User: The target is the bacterial flagellar protein FlbD.

Target sequence: MIELTRLNGKKFFLNVDLIETIEPTPDTVIKLTNEKTYIVKESPLEIVDKIVAYKRRIVRGCEVNG

Starting binder: SLSREERVRIVYEAMARDVADMIERLIRENGLENASPEEAGEVLAKIFFANGDDSIEFIFPNGTVEVTEDEFTEVLAGVYAAILNR

This is the structural model for those sequences.
């Protein structure tokens, strides 16, 4: 999961595999595979960075027991 | 409906799997290396809830689980305890 922030400042955690699209207009809109949408404070680049960090961690967890 | 115990367990399993490294970093950044899991969980949960949120949402493929500050304290204590027992 990754941590995200709604426009009102409320934090939440989202399962990365649910993310279908990330659109930058006019605020960042995350569309999920279940058709729900979330407007977040993080930029698309910040979200991509979090996803990459998450995926690197699960790869390491599988290889290193850790 | 999910019981408190089930919500705490589900969130604990997700966080222990996915964000243990974030918790370890937060422990170091906040000087909690010598705190008990319960003390560390309390301090970190207060940080997450400092903006006055009533709950934190965890969005899973099969639904959303919400936890209060007290429930999140228990989750974080469990995650840190698991890290210490590796």
């Amino acid at each position: 999961m990754i941590e995200l922030t709604r426009l009102n400042g409320k934090k939440f955690f989202l399962n990365v595999d649910l993310i279908e699209t990330i659109e930058p207009t006019p605020d960042t809109v995350i569309k999920l595979t279940n058709e729900k949408t979330y407007i977040v404070k993080e930029s698309p680049l910040e979200i991509v960075d979090k996803i990459v960090a998450y995926k690197r961690r699960i790869v390491r967890g599988c290889e290193v027991n850790g | 409906s999910l019981s408190r115990e089930e919500r705490v367990r589900i969130v604990y399993e997700a966080m222990a799997r996915d964000v243990a490294d974030m918790i370890e970093r937060l422990i170091r950044e906040n000087g909690l290396e010598n705190a008990s899991p319960e003390e560390a969980g309390e301090v970190l949960a207060k940080i997450f809830f400092a903006n006055g949120d009533d709950s934190i949402e965890f969005i899973f493929p099969n639904g959303t689980v919400e936890v209060t500050e007290d429930e999140f304290t228990e989750v974080l204590a469990g995650v840190y305890a698991a890290i210490l027992n590796r």

None of these binders has been made or tested, so all structures and outcomes are predictions.

In the first round, is the target predicted to be bound less tightly after M15V?

Expert: No, about equally tightly in the prediction. M15, in the binder's first helix, rests against the target's F13, while the shorter valine makes no lasting contact. That contact seems dispensable here. The starting design remains the template, the design on which new mutations are made.

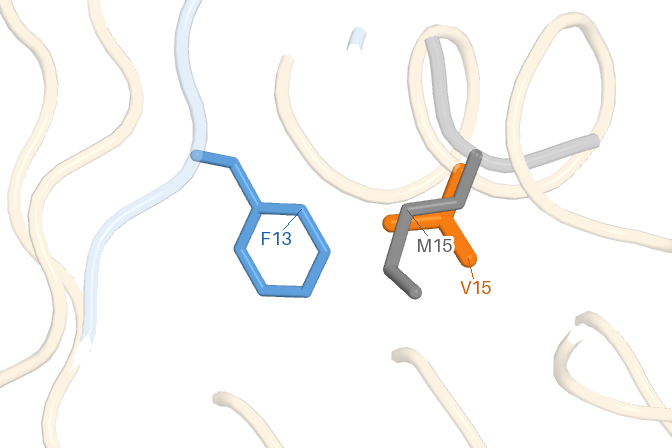
M15V beside the target's F13, with the old side chain in gray, the new one in orange and the target in blue. Here and below, any dashes link polar atoms that lie close in one sampled model; the text goes by what most predictions agree on, which may be fewer bonds.

User: Is the I59W variant expected to hold onto the target as well as before?

Expert: No, it is expected to hold on less well. I59, in the binder's first strand, nestles against the target's F12, L14 and Y38, and its backbone hydrogen-bonds to those of the target's F13 and N15. With tryptophan, the binding arrangement becomes uncertain. Its large ring may be too bulky for a spot where the backbones must lie close together. The template keeps I59.

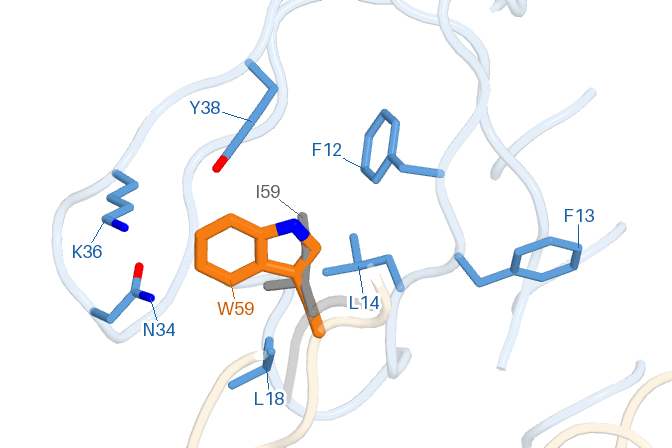
I59W among target residues including F12, F13, L14 and Y38.

User: Compare the variant carrying D18L and F60V with the template: which is predicted to bind more tightly?

Expert: The template, by a large predicted margin. D18, in the binder's first helix, hydrogen-bonds with the target's M1 backbone and R57, and lies against its M1 and Y54. The binder's F60, in the first strand, also touches M1. The variant cannot be placed reliably. Leucine has no side-chain hydrogen bond to offer and valine has less surface than phenylalanine, so either mutation could contribute. Neither is kept.

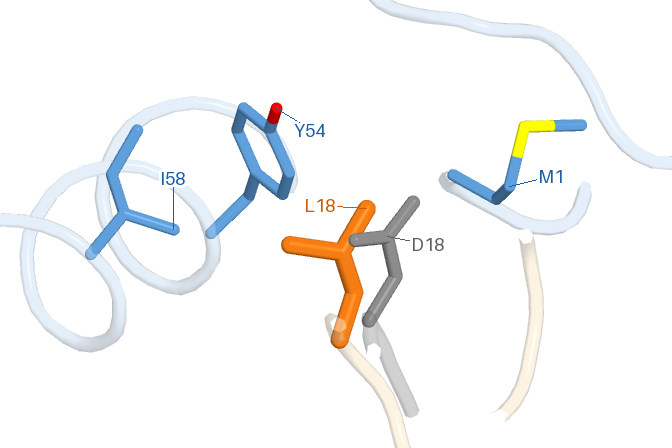
D18L with the target's M1, Y54 and I58.

User: Does V19F make the modelled binding tighter or looser than the template's?

Expert: Tighter, as modelled. V19, in the binder's first helix, only grazes the target's M1, whereas phenylalanine reaches across the target's M1, I2 and F13. The larger ring probably covers this hydrophobic patch better, enough to offset the binder's M22 and F48 losing contact with F13. This variant becomes the template.

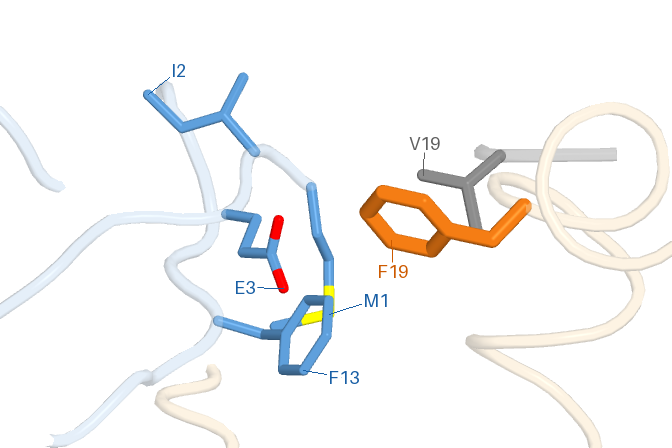
V19F with the target's M1, I2, E3 and F13.

User: Does D18N hurt the predicted binding?

Expert: Yes, it is predicted to hurt a great deal. Asparagine keeps the hydrogen bond to the target's M1 backbone but loses contact with the target's Y54. Since the two side chains are nearly the same size, charge is a likely factor: M1 begins the target chain, where a free amino group would attract aspartate, and the target's positive R57 is nearby. D18 stays.

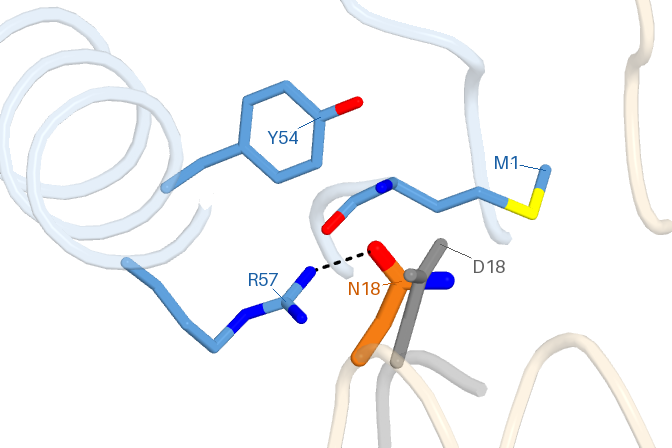
D18N with the target's M1, Y54 and R57.

User: Will the target be bound less tightly, in the prediction, after F19V and P61S?

Expert: Yes, predicted binding is weaker. Valine gives up the ring's contacts with the target's M1, I2 and F13. In the loop after the binder's first strand, P61 leans on the target's N15, while serine only brushes the target's L18. Undoing V19F could account for the decline, leaving the effect of P61S unclear. The template is unchanged.

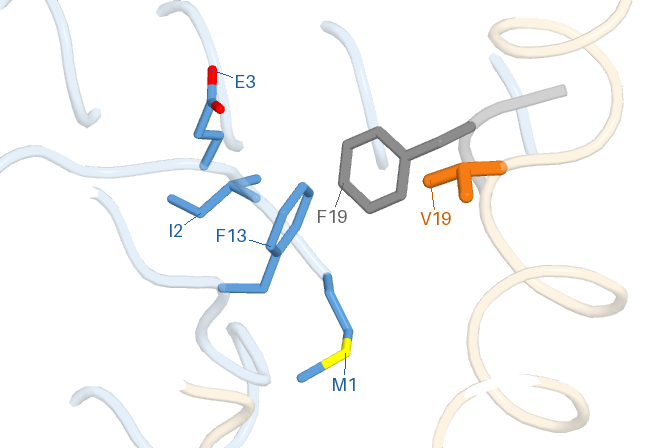
F19V with the target's M1, I2, E3 and F13.

User: With F60L and P61L, is the binder expected to hold on as well as before?

Expert: Yes, it is expected to do about as well. L60 still touches the target's M1, and L61 keeps the contact with the target's N15 while also reaching its L18. The binder's F48 regains the target's F13. These positions appear to accept other nonpolar side chains, but the added contacts bring no clear gain, and neither mutation is carried forward.

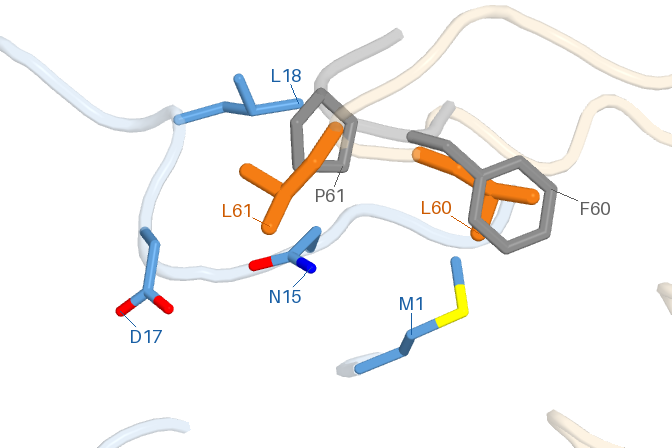
F60L and P61L with the target's M1, N15, D17 and L18.

User: Between the template and a variant with D18L and F19K, which has the tighter computed binding?

Expert: The template; computed binding is far weaker for the variant, whose position on the target is unresolved. In the template, D18 engages the target's M1 backbone and Y54, and F19 covers the hydrophobic patch. The mutations plausibly mismatch both sites, putting a greasy group in a polar spot and a charge on a greasy one. Both are dropped.

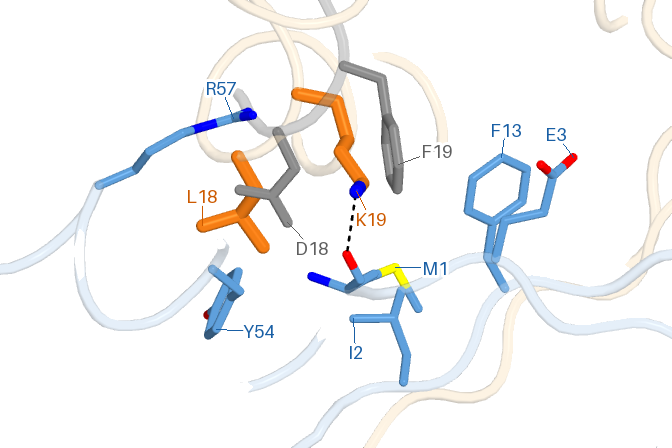
D18L and F19K with target residues including M1, I2, F13, Y54 and R57.

User: Are F19Y and F58W together predicted to tighten or loosen binding?

Expert: They are predicted to loosen it greatly. F58, in the binder's first strand, shares the target's M1 and F13 with the binder's F19. No dependable arrangement emerges for the variant. Both replacements are aromatic, but the added hydroxyl, the larger ring or both may fit poorly in this snug cluster. The template keeps both phenylalanines.

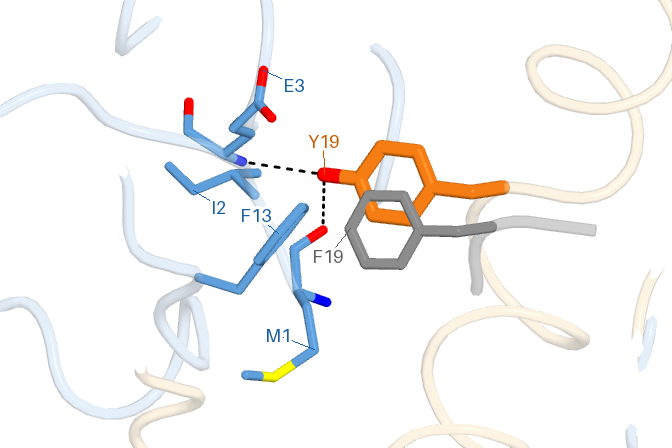
F19Y with the target's M1, I2, E3 and F13.

User: Do E42A and A50E hurt the modelled binding?

Expert: No, they improve the modelled binding. Position 42 is in the binder's second helix and position 50 in a loop, and neither has a persistent target contact before or after. The binder's F48 does gain contact with the target's F13, so the effect may be indirect, but the contacts give no clear explanation or reason to credit one mutation. Both enter the template.

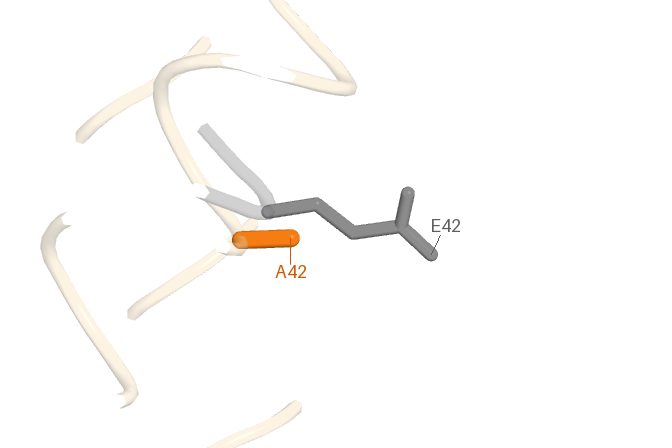
E42A, with no target residue close enough to be drawn.

User: Is the target expected to be bound less tightly after F19S?

Expert: Yes, much less tightly, by prediction. Phenylalanine lies across the target's M1, I2 and F13, while serine just skims M1 and F13. The binder's F48 also loses a contact with the target's K11. A small polar side chain presumably leaves the hydrophobic patch poorly covered. F19 stays.

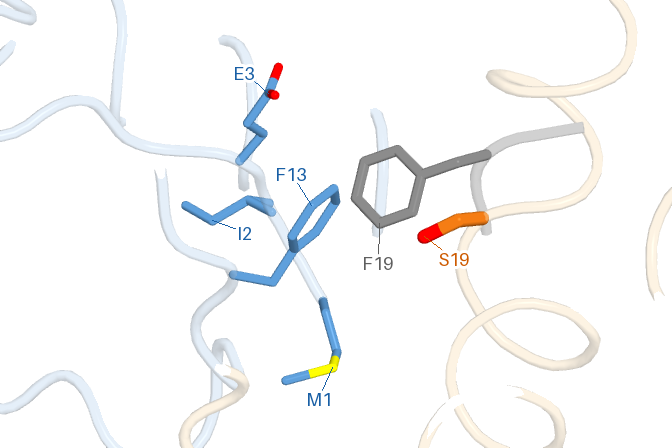
F19S with the target's M1, I2, E3 and F13.

User: In the prediction, does the E57K variant hold onto the target as well as before?

Expert: No, its predicted hold is far weaker. E57, in the binder's first strand, forms a salt bridge with the target's R6 and pairs its backbone with the target's F13. Lysine preserves the backbone hydrogen bond but puts a positive charge beside R6. Turning attraction into repulsion is the likely cause, and the template keeps E57.

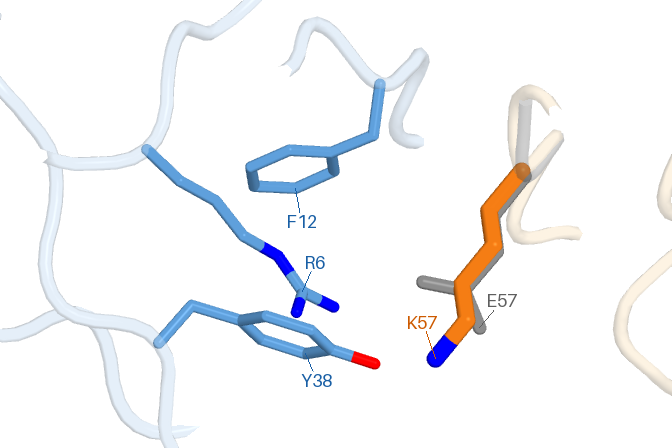
E57K with the target's R6, F12 and Y38.

User: Compare a variant carrying F58D and P61K with the template: which is expected to bind more tightly?

Expert: The template is expected to, by far. Its F58 sits against the target's M1 and F13, and its P61 against the target's N15; the variant has no well-defined placement. Burying aspartate among nonpolar side chains is probably costly, though losing proline's rigidity could matter too. Neither mutation is kept.

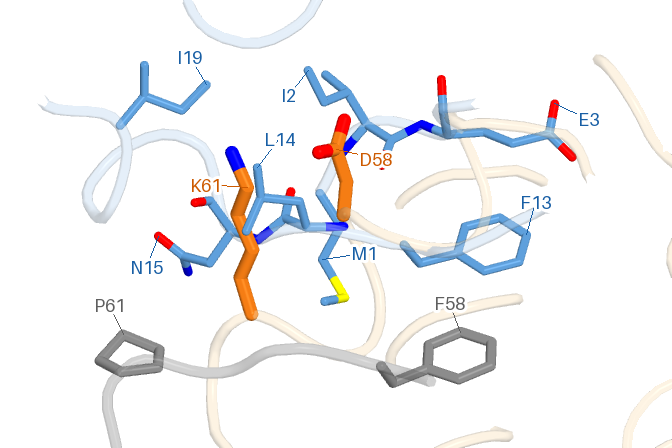
F58D and P61K, laid onto the template's pose, with target residues including M1, F13 and N15.

User: Is computed binding tighter or looser with D18L and I59W?

Expert: Far looser, as computed. These mutations replace the aspartate that meets the target's M1, Y54 and R57 and the isoleucine that fits against its F12, L14 and Y38. The new contacts cannot be read reliably. I59W alone is already unfavorable, as is every variant lacking D18, so both may contribute. The template stands.

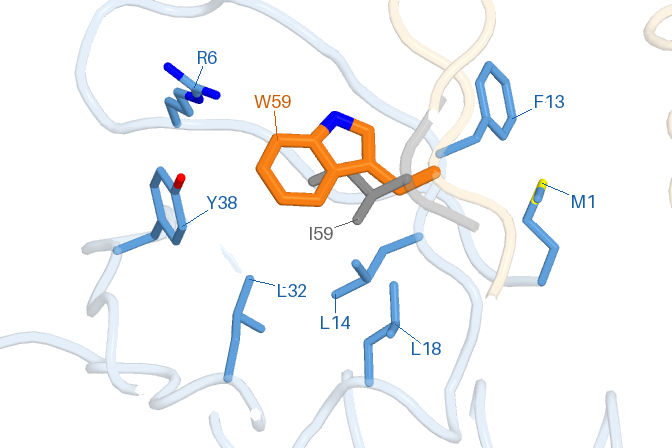
I59W with target residues including F13, L14, L32 and Y38.

User: Do S55T and F58K hurt the predicted binding?

Expert: Yes, predicted binding suffers badly. The backbone of S55, in a binder loop, hydrogen-bonds to the target's K10, and F58 covers the target's M1 and F13. How the variant would sit is uncertain. A charge at position 58 is again the natural suspect, although this round does not separate it from the milder S55T. Both are discarded.

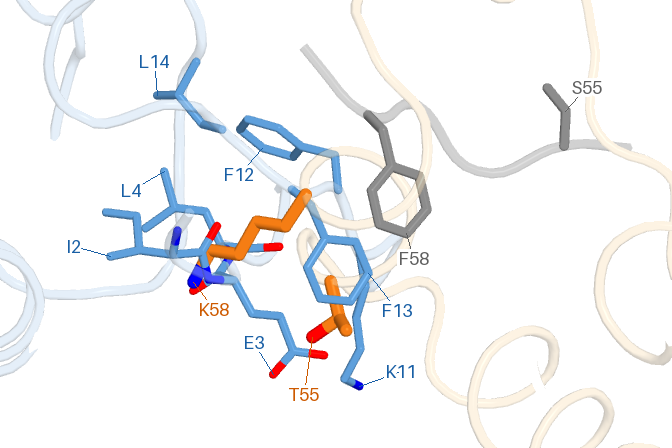
F58K and S55T, laid onto the template's pose, with target residues including I2, K11 and F13.

User: Will the target be bound less tightly, as modelled, after D53G and S55Y?

Expert: No, the modelled binding is tighter. In this binder loop, D53 rests on the target's K10, which glycine hardly reaches. Y55 loses serine's backbone hydrogen bond to K10 and finds no stable partner. Elsewhere, the binder's M22 gains contact with the target's E3. These contacts do not readily explain the improvement; the loop may settle into a more comfortable shape. Both mutations join the template.

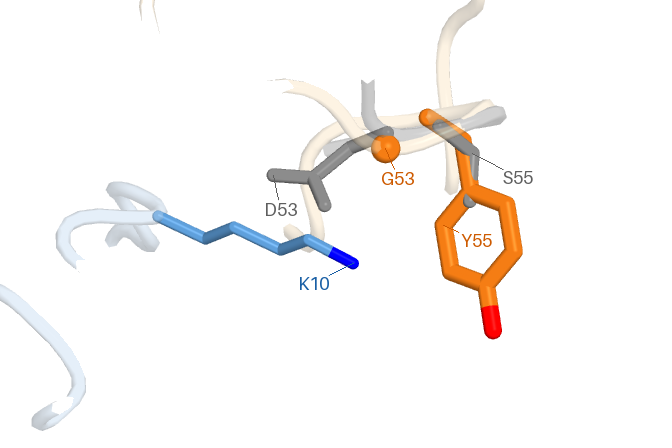
D53G and S55Y with the target's K10.

User: Is the F19N variant predicted to hold on as well as before?

Expert: No, it is predicted to hold on less well. Asparagine trades the ring's packing against the target's M1, I2 and F13 for a hydrogen bond to the M1 backbone. The binder's D21 gains a salt bridge with the target's R57, and the binder's M22 and F48 pick up the target's F13 and E3, respectively. These gains apparently fall short of replacing the ring, so F19 stays.

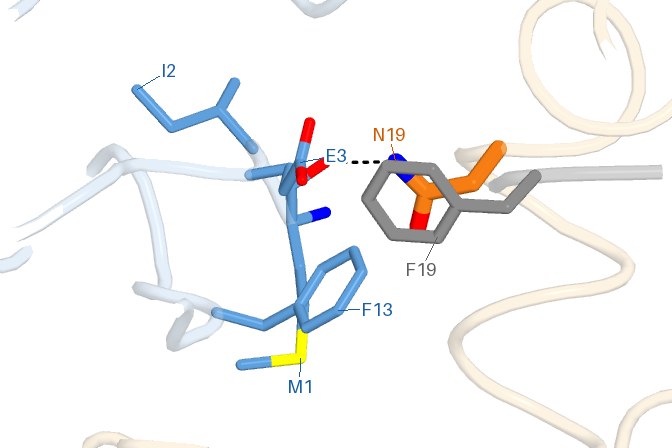
F19N with the target's M1, I2, E3 and F13.

User: Which design is best overall?

Expert: The one carrying V19F, E42A, A50E, D53G and S55Y. Its predicted binding is far better than the starting design's, and its interface is modelled with confidence.

Final binder: SLSREERVRIVYEAMARDFADMIERLIRENGLENASPEEAGAVLAKIFFENGGDYIEFIFPNGTVEVTEDEFTEVLAGVYAAILNR

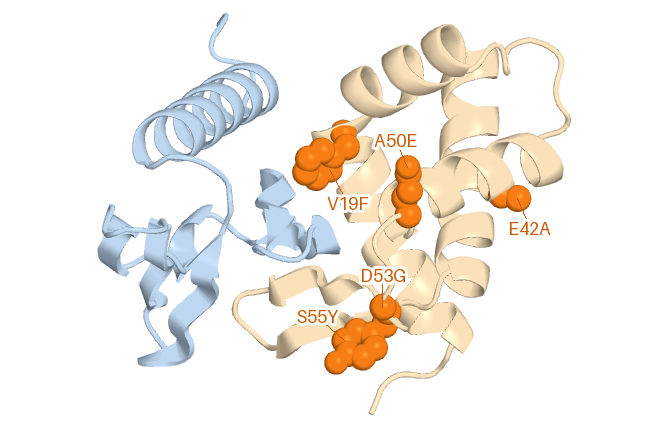
The final complex, with the target in pale blue, the binder in pale orange and side chains that differ from the start as orange spheres.

User: What does this target want from a binder?

Expert: The predictions favor a binder strand that pairs with the target's backbone at F13 and N15. Along it, they favor a negative E57 facing the target's R6, F58 against the target's M1 and F13, and a moderately sized hydrophobic I59 against its F12, L14 and Y38. From the binder's first helix, they favor a negative D18 at the target's M1 backbone and F19 across its M1, I2 and F13.

Binder positions 15, 60 and 61 tolerate the nonpolar replacements tried. E42A with A50E, and D53G with S55Y, are favored as pairs, for reasons the contacts leave open.

The predictions argue against removing the binder's charge at 18, reversing it at 57, placing small or polar side chains at 19, or putting tryptophan at 59. Charged or bulkier residues at 58 also look best avoided, though that evidence comes only from paired mutations.